# Designing a minibinder against a Flavobacterium glyoxalase

This site on a glyoxalase from an unclassified Flavobacterium mixes hydrophobic side chains with charged ones, beside a strand with exposed backbone. A binder has to cover the greasy parts while satisfying the polar groups it buries.

Target sequence: MQLDHVTIRTGDLETTKLFLIGVFDLVEKERPKMIQHIPGFWLFDGNDPIIHVIKSFGNHLDHASETIDHVGFKLENYTAFKKKLERLKIPYSLMDIEELNERRIFFRTPTGVPLEGVFNESV

The starting binder, 68 residues long: SLAAEEFMRQAEEIWRSAGSYAEANQQIKEAAKDLDEDEASDEMPDGLRLTVRREAPDTVRIIVSRAN

Folding the sequences together gives this model.
Amino acid sequence: MQLDHVTIRTGDLETTKLFLIGVFDLVEKERPKMIQHIPGFWLFDGNDPIIHVIKSFGNHLDHASETIDHVGFKLENYTAFKKKLERLKIPYSLMDIEELNERRIFFRTPTGVPLEGVFNESV
Amino acid sequence: SLAAEEFMRQAEEIWRSAGSYAEANQQIKEAAKDLDEDEASDEMPDGLRLTVRREAPDTVRIIVSRAN
């Protein structure tokens, strides 16, 4: 298992972008077409988009305005992991992303912290 | 069906307006609870296809693919 990415919410995309690029020597590259309508950007370490940033429109019941939104983990064996969540009675939702050749599972800790599993497997 | 067409209109609106993937996925999952069909699909204006498929009574899969 590897950490795939962290997603950050911020009300100030440009300030956050310049800070993260300057501190971590990351590179902004184009996001997949399917998410380009969402205000935000991705920062790459080589070819890996390890930081995702999305626009915050203020505080909500489910998240703070300036925060780490969630983390994504690079996982293997999609079917086995999905069955494990079912066995453990953990609610989840599924998203297949053809453009990235990825299958994603969204779930939460018992206290509500959002998590994402990312599987580089054919859809 | 008209119900599936109305659901897909709602799903596409959620997809377009949500602030993140996870939010869109969760809102579409909630909307799908009222859908009788096991699958609904539609082409979006950007050349992508949005498909919502029921995998189990409490589980949906959202699939984003190319329209062709």
């Amino acid at each position: 298992m590897q950490l795939d990415h962290v997603t950050i919410r911020t009300g100030d995309l440009e300030t956050t972008k310049l800070f993260l690029i300057g501190v971590f020597d990351l590179v902004e590259k184009e996001r997949p077409k399917m998410i380009q309508h969402i205000p935000g950007f991705w920062l790459f370490d080589g070819n890996d988009p390890i930081i995702h940033v999305i626009k915050s429109f203020g505080n909500h019941l489910d998240h703070a305005s300036e925060t780490i939104d969630h983390v994504g983990f690079k996982l293997e064996n999609y079917t086995a992991f999905k069955k494990k969540l079912e066995r453990l009675k953990i609610p989840y939702s599924l998203m297949d992303i053809e453009e990235l050749n990825e299958r994603r599972i969204f779930f939460r800790t018992p206290t509500g912290v959002p998590l994402e599993g990312v599987f580089n497997e054919s859809v | 069906s008209l119900a599936a067409e109305e659901f897909m209109r709602q799903a596409e609106e959620i997809w377009r307006s949500a602030g993140s993937y996870a939010e869109a996925n969760q809102q579409i999952k909630e909307a799908a609870k009222d859908l009788d069909e096991d699958e609904a699909s539609d082409e979006m204006p950007d050349g992508l296809r949005l498909t919502v498929r029921r995998e189990a009574p409490d589980t949906v899969r959202i699939i984003v693919s190319r329209a062709n």

All structures and binding outcomes here come from computation, not measurement.

At the start, the binder's third strand pairs with target Leu94, Asp96 and Glu98. Binder Trp15 and Tyr21, from the first and second helices, lie against target Met34, Ile35, His37 and Met95. Each variant is made from, and compared with, the best design so far.

## 1. R16P/Y21V/E23Y/R61D

R16P/Y21V/E23Y/R61D makes predicted binding far weaker and is dropped. No reliable pose emerges, so explanations rest on the old contacts. Binder Glu23 and Arg61 form salt bridges with target Arg9 and Asp96, and both charges are removed or reversed. Proline may also disturb the first helix.

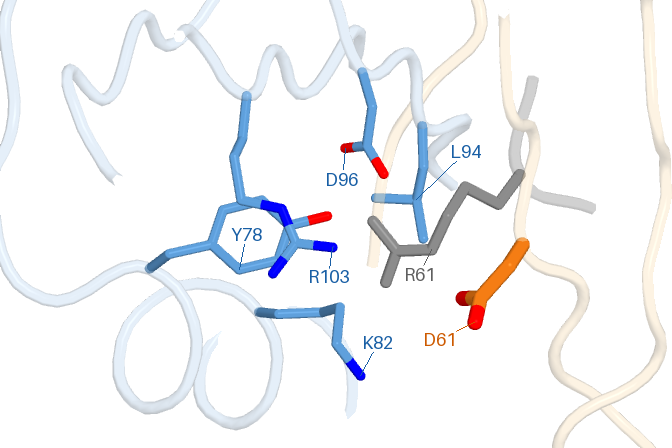
R61D overlaid on the earlier pose near target Tyr78 and Asp96, with the old side chain gray, the new one orange and target residues blue. The close-ups each come from a single predicted structure, whose polar contacts are dashed; a bond that most other predictions lack is treated as absent in the text.

## 2. E23D/L48V/R61K/I62Y

Taken as a set, E23D/L48V/R61K/I62Y appears to disfavor binding in the model and is discarded. The complex is too uncertain to read. Charges are preserved, but Val48 has less reach toward target Met34, and a bulky tyrosine may not fit where binder Ile62 meets target Met95.

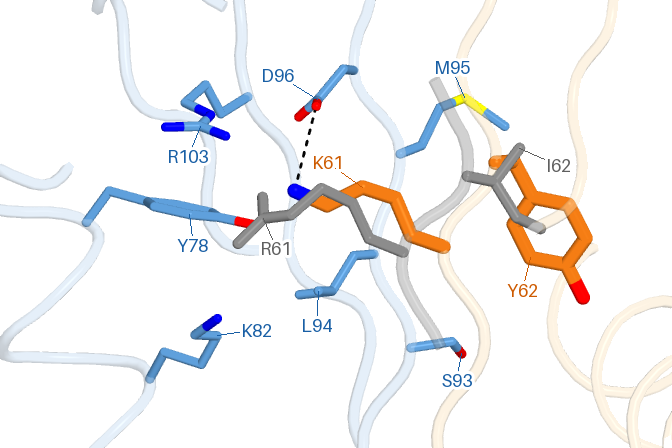
R61K and I62Y beside target Leu94, Met95 and Asp96.

## 3. Y21M/L48M/R61Q/I62Y

Predicted binding after Y21M/L48M/R61Q/I62Y is weaker, and the starting design stays. Again the binder cannot be placed with confidence. Gln61 cannot form a salt bridge with target Asp96, and Tyr62 recurs, but neither change is isolated.

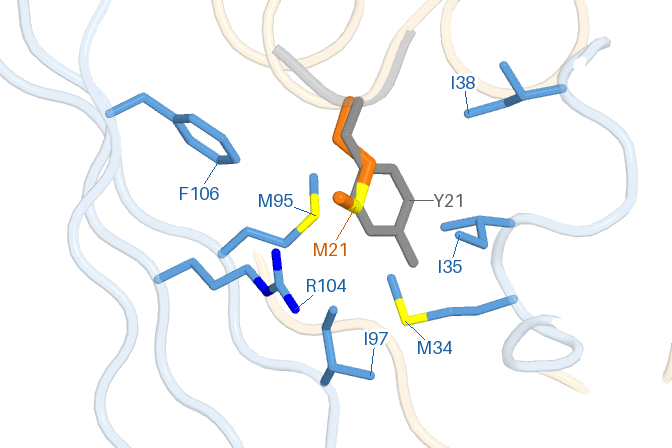
Y21M among target Met34, Ile35, Met95 and Phe106.

## 4. A22G/V60I

What A22G/V60I does, basically, is leave predicted binding about as it was, so it is not kept. Binder Gly22 gives up most of alanine's contact with target Phe106. Meanwhile Ile60 pairs its backbone with target Leu94, and binder Tyr21 reaches target Ile38. These small shifts may cancel.

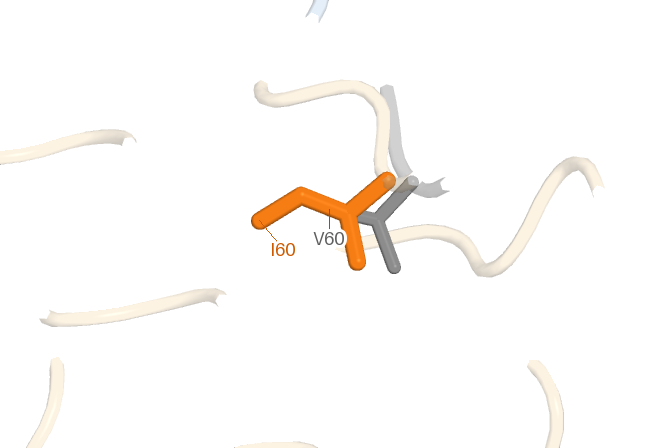
V60I, with no target residue near enough to be drawn.

## 5. Y21V/R61Y

Bottom line on Y21V/R61Y: poorer predicted binding, and it is set aside. There is no dependable pose. Valine offers target Ile35 and Met95 less surface than tyrosine, and Tyr61 has no charge for target Asp96. Either loss could matter.

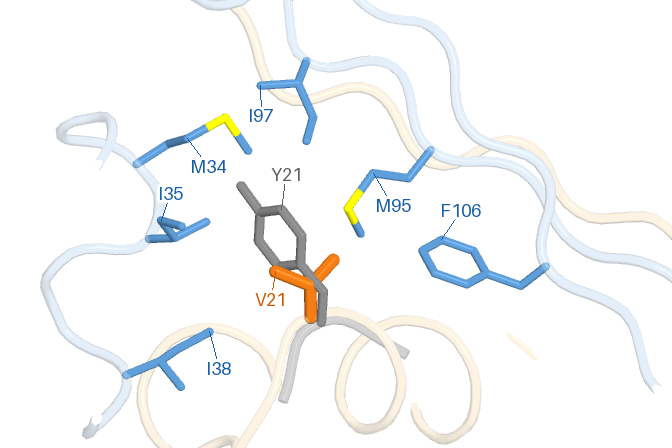
Y21V facing target Ile35 and Met95.

## 6. R16Y/E55D

R16Y/E55D makes predicted binding stronger and becomes the best design so far. In the first helix, binder Arg16 only grazes target His37, whereas Tyr16 rests against it. The shorter Asp55 largely withdraws from target Leu94, and binder Asn25 loses its hydrogen bond to that residue's backbone. Contact between the rings is the likelier source of the gain.

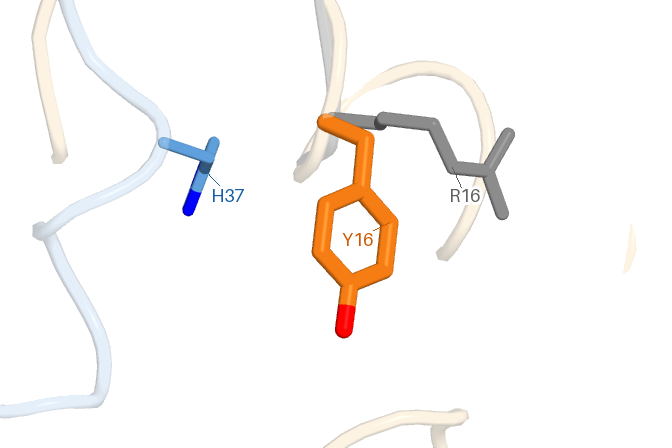
R16Y next to target His37.

## 7. Y21W/T59V

Together, Y21W/T59V appears to favor binding in the model and is carried forward. By now binder Tyr21 touches target Met34, Ile35, Met95, Arg104 and Phe106, and hydrogen-bonds to target Arg104 and Glu116. Trp21 gives up those bonds and Phe106 but reaches target Ile97. On the third strand, Val59 keeps threonine's contact with target Tyr92 and adds Leu94. Both mutations plausibly suit these largely nonpolar surfaces.

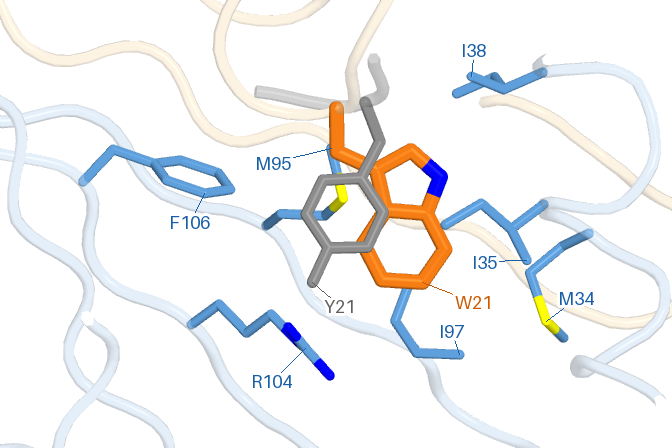
Y21W among target Met34, Ile35, Met95, Ile97 and Arg104.

## 8. L2I/A22G/N25A/M44L

Predicted binding after L2I/A22G/N25A/M44L is stronger, and all four mutations are kept. In the second helix, Ala25 loses asparagine's hydrogen bonds to target Ser93 and Leu94 but still touches target Phe106. Gly22 recedes from that ring, while binder Trp21 gains it. Smaller neighbors may let the helix settle differently. Binder positions 2 and 44 make no lasting target contact, so the contacts explain the gain only partly.

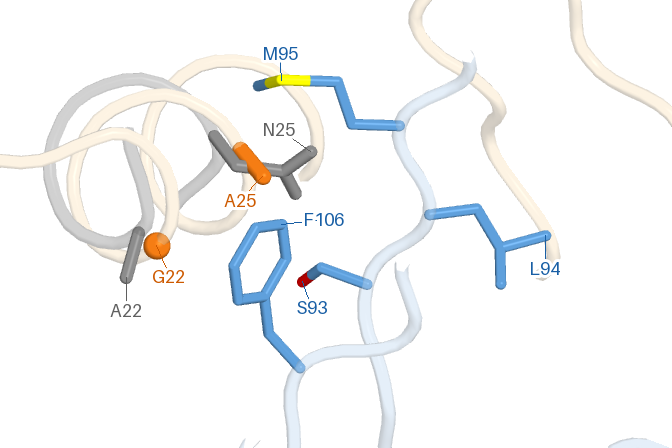
N25A and A22G near target Ser93, Leu94 and Phe106.

## 9. I62T/R66Q

What I62T/R66Q does, basically, is sharply reduce predicted binding, so it is dropped. No trustworthy pose remains. Binder Ile62 sits in the middle of the strand pairing, against target Met95, where a polar threonine is probably a poor match. Gln66 also removes the charge that pairs with target Glu99.

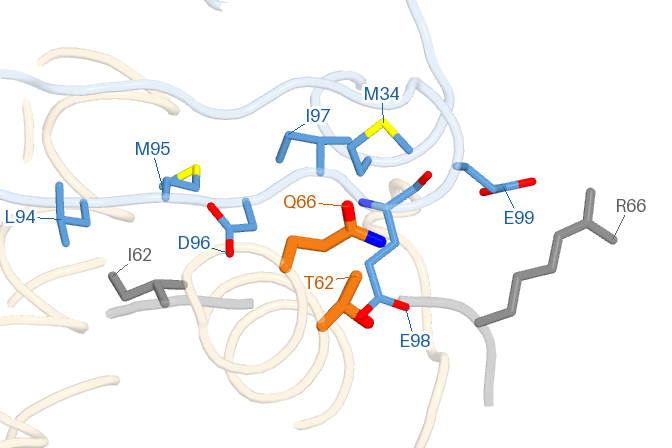
I62T and R66Q overlaid on the earlier pose, near target Met95 and Glu99.

## 10. W15L/Q26S

Bottom line on W15L/Q26S: poorer predicted binding, and it is not adopted. Binder Leu15 keeps the backbone hydrogen bond to target His37 but loses tryptophan's packing against His37 and Met95. Binder Arg61 also leaves target Tyr78. Position 26 is peripheral before and after, so the missing ring is the likelier cause.

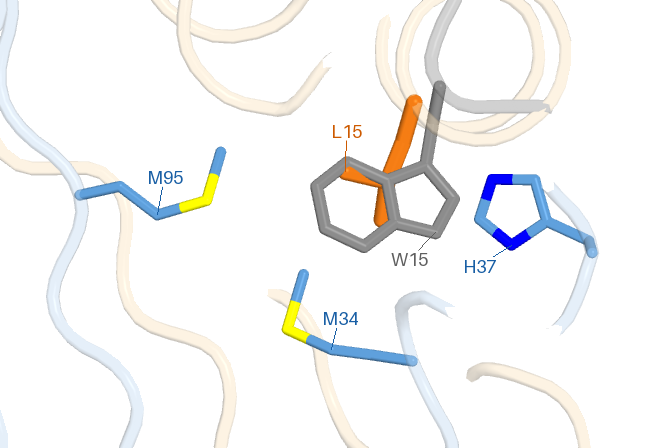
W15L beside target Met34, His37 and Met95.

## 11. V60D/R61K

V60D/R61K makes predicted binding weaker and is discarded. Binder Lys61 keeps the salt bridge to target Asp96 but loses arginine's contact with target Tyr78. Asp60, like valine, only brushes target Leu94. Aspartate is a poor strand former, so the cost may lie in the binder's own sheet.

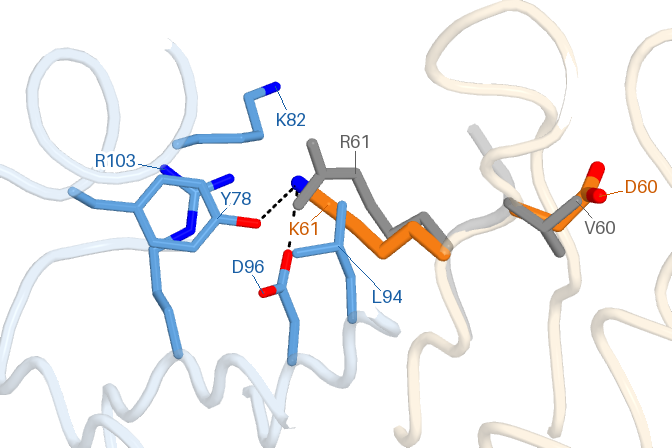
R61K and V60D near target Tyr78, Leu94 and Asp96.

## 12. Y16E/W21H/E23M/R66Y

As a group, Y16E/W21H/E23M/R66Y appears to disfavor binding in the model and is left behind. Binder Glu16 loses target His37, while Met23 and Tyr66 give up the salt bridges to target Arg9 and Glu99. His21 shifts from target Ile97 and Phe106 toward His37 and Ile38. With so much lost at once, no single cause stands out.

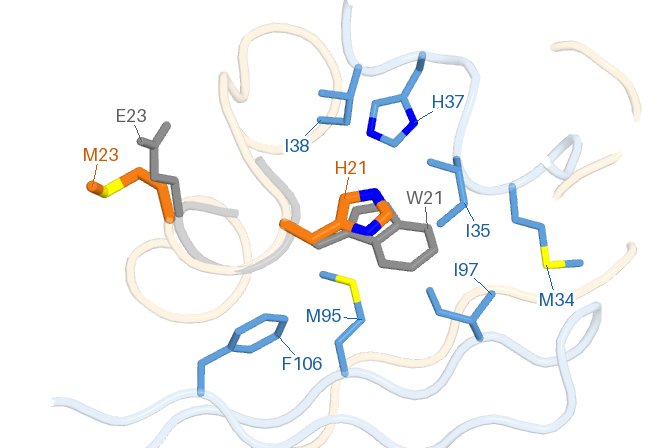
W21H and E23M, with target Ile35, His37, Ile38 and Met95.

## 13. Q26N/R61S

Predicted binding after Q26N/R61S is about the same, so the best design so far stays. Binder Ser61 loses arginine's bonds to target Tyr78 and Asp96, but also escapes the nearby positive charges of target Lys82 and Arg103. Asn26 adds a hydrogen bond to target Ser93. Arg61 thus seems replaceable here, perhaps because its attractions are partly offset by repulsion.

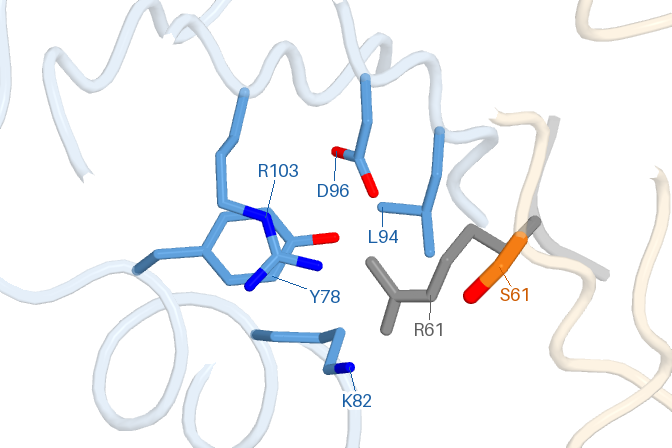
R61S near target Tyr78, Lys82, Asp96 and Arg103.

## 14. W21L/A25S/Q26R/I63T

What W21L/A25S/Q26R/I63T does, basically, is leave predicted binding roughly unchanged, and it is not kept. Binder Leu21 covers less than tryptophan but holds target Met34, Ile35 and Met95. Ser25 adds a hydrogen bond to target Ser93, which may offset Arg26 approaching the like-charged target Arg108 and Thr63 losing target Glu98.

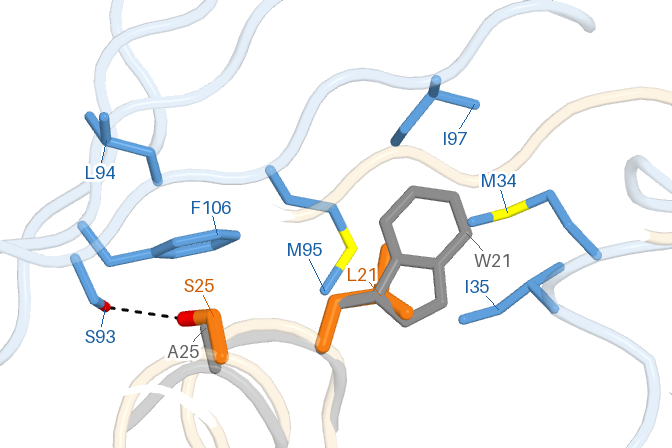
W21L and A25S with target Met34, Ile35, Ser93 and Met95.

## 15. Y16S/V64L

Bottom line on Y16S/V64L: poorer predicted binding, and it is dropped. Binder Ser16 scarcely reaches target His37, again suggesting that a ring helps there. Leu64 keeps the backbone pairing and target Met34 but loses target Ile97, so it may share the blame.

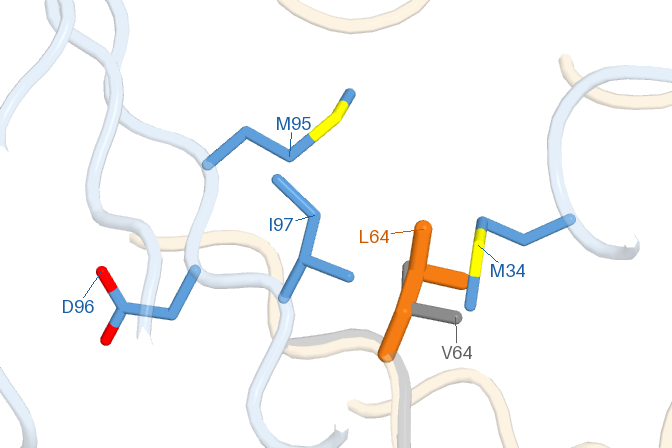
V64L beside target Met34, Asp96 and Ile97.

## 16. W15Y/W21P/D58G/V60F

W15Y/W21P/D58G/V60F makes predicted binding about the same and is not adopted. Binder Tyr15 stays against target His37 and hydrogen-bonds to the backbone of target Met34. Pro21 touches only target Ile38 and Met95, but binder Ala25 and Val64 also move onto Met95, possibly compensating. Positions 58 and 60 still have little or no target contact.

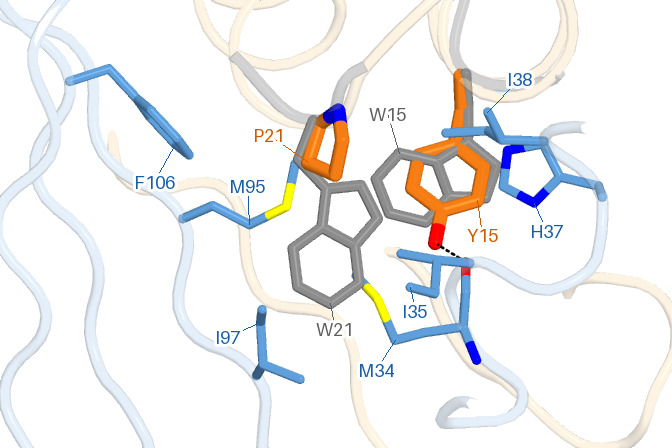
W21P and W15Y with target Met34, His37, Ile38 and Met95.

## The resulting design

The best design overall is variant 8, carrying L2I/R16Y/Y21W/A22G/N25A/M44L/E55D/T59V. Its interface is modelled with confidence, and it is predicted to bind far better than the start.

Final sequence: SIAAEEFMRQAEEIWYSAGSWGEAAQQIKEAAKDLDEDEASDELPDGLRLTVRRDAPDVVRIIVSRAN

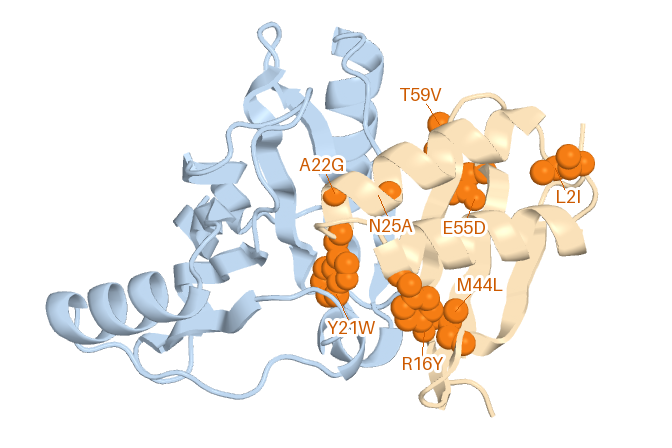
The final complex, with the target pale blue, the binder pale orange and side chains that differ from the start as orange spheres.

## What this target wants

The predictions favor a binder strand paired with target Leu94 through Glu98, with Ile62 and Val64 supplying branched hydrophobic side chains against target Met95, Met34 and Ile97. They favor aromatic rings at binder positions 15 and 16, against target His37. Position 21 suits a nonpolar side chain on the patch around target Met95; the best design uses tryptophan, though smaller residues are tolerated alongside other changes. Small residues at 22 and 25 fit beside target Phe106, and valine at 59 beside target Tyr92.

At the rim, the predictions favor keeping binder Glu23 and Arg66 opposite target Arg9 and Glu99, while Arg61 is less clearly needed. They argue against tyrosine or threonine at 62, aspartate at 60, and losing the ring at 15 or 16. Every mutation was tried in combination, so these preferences are inferences.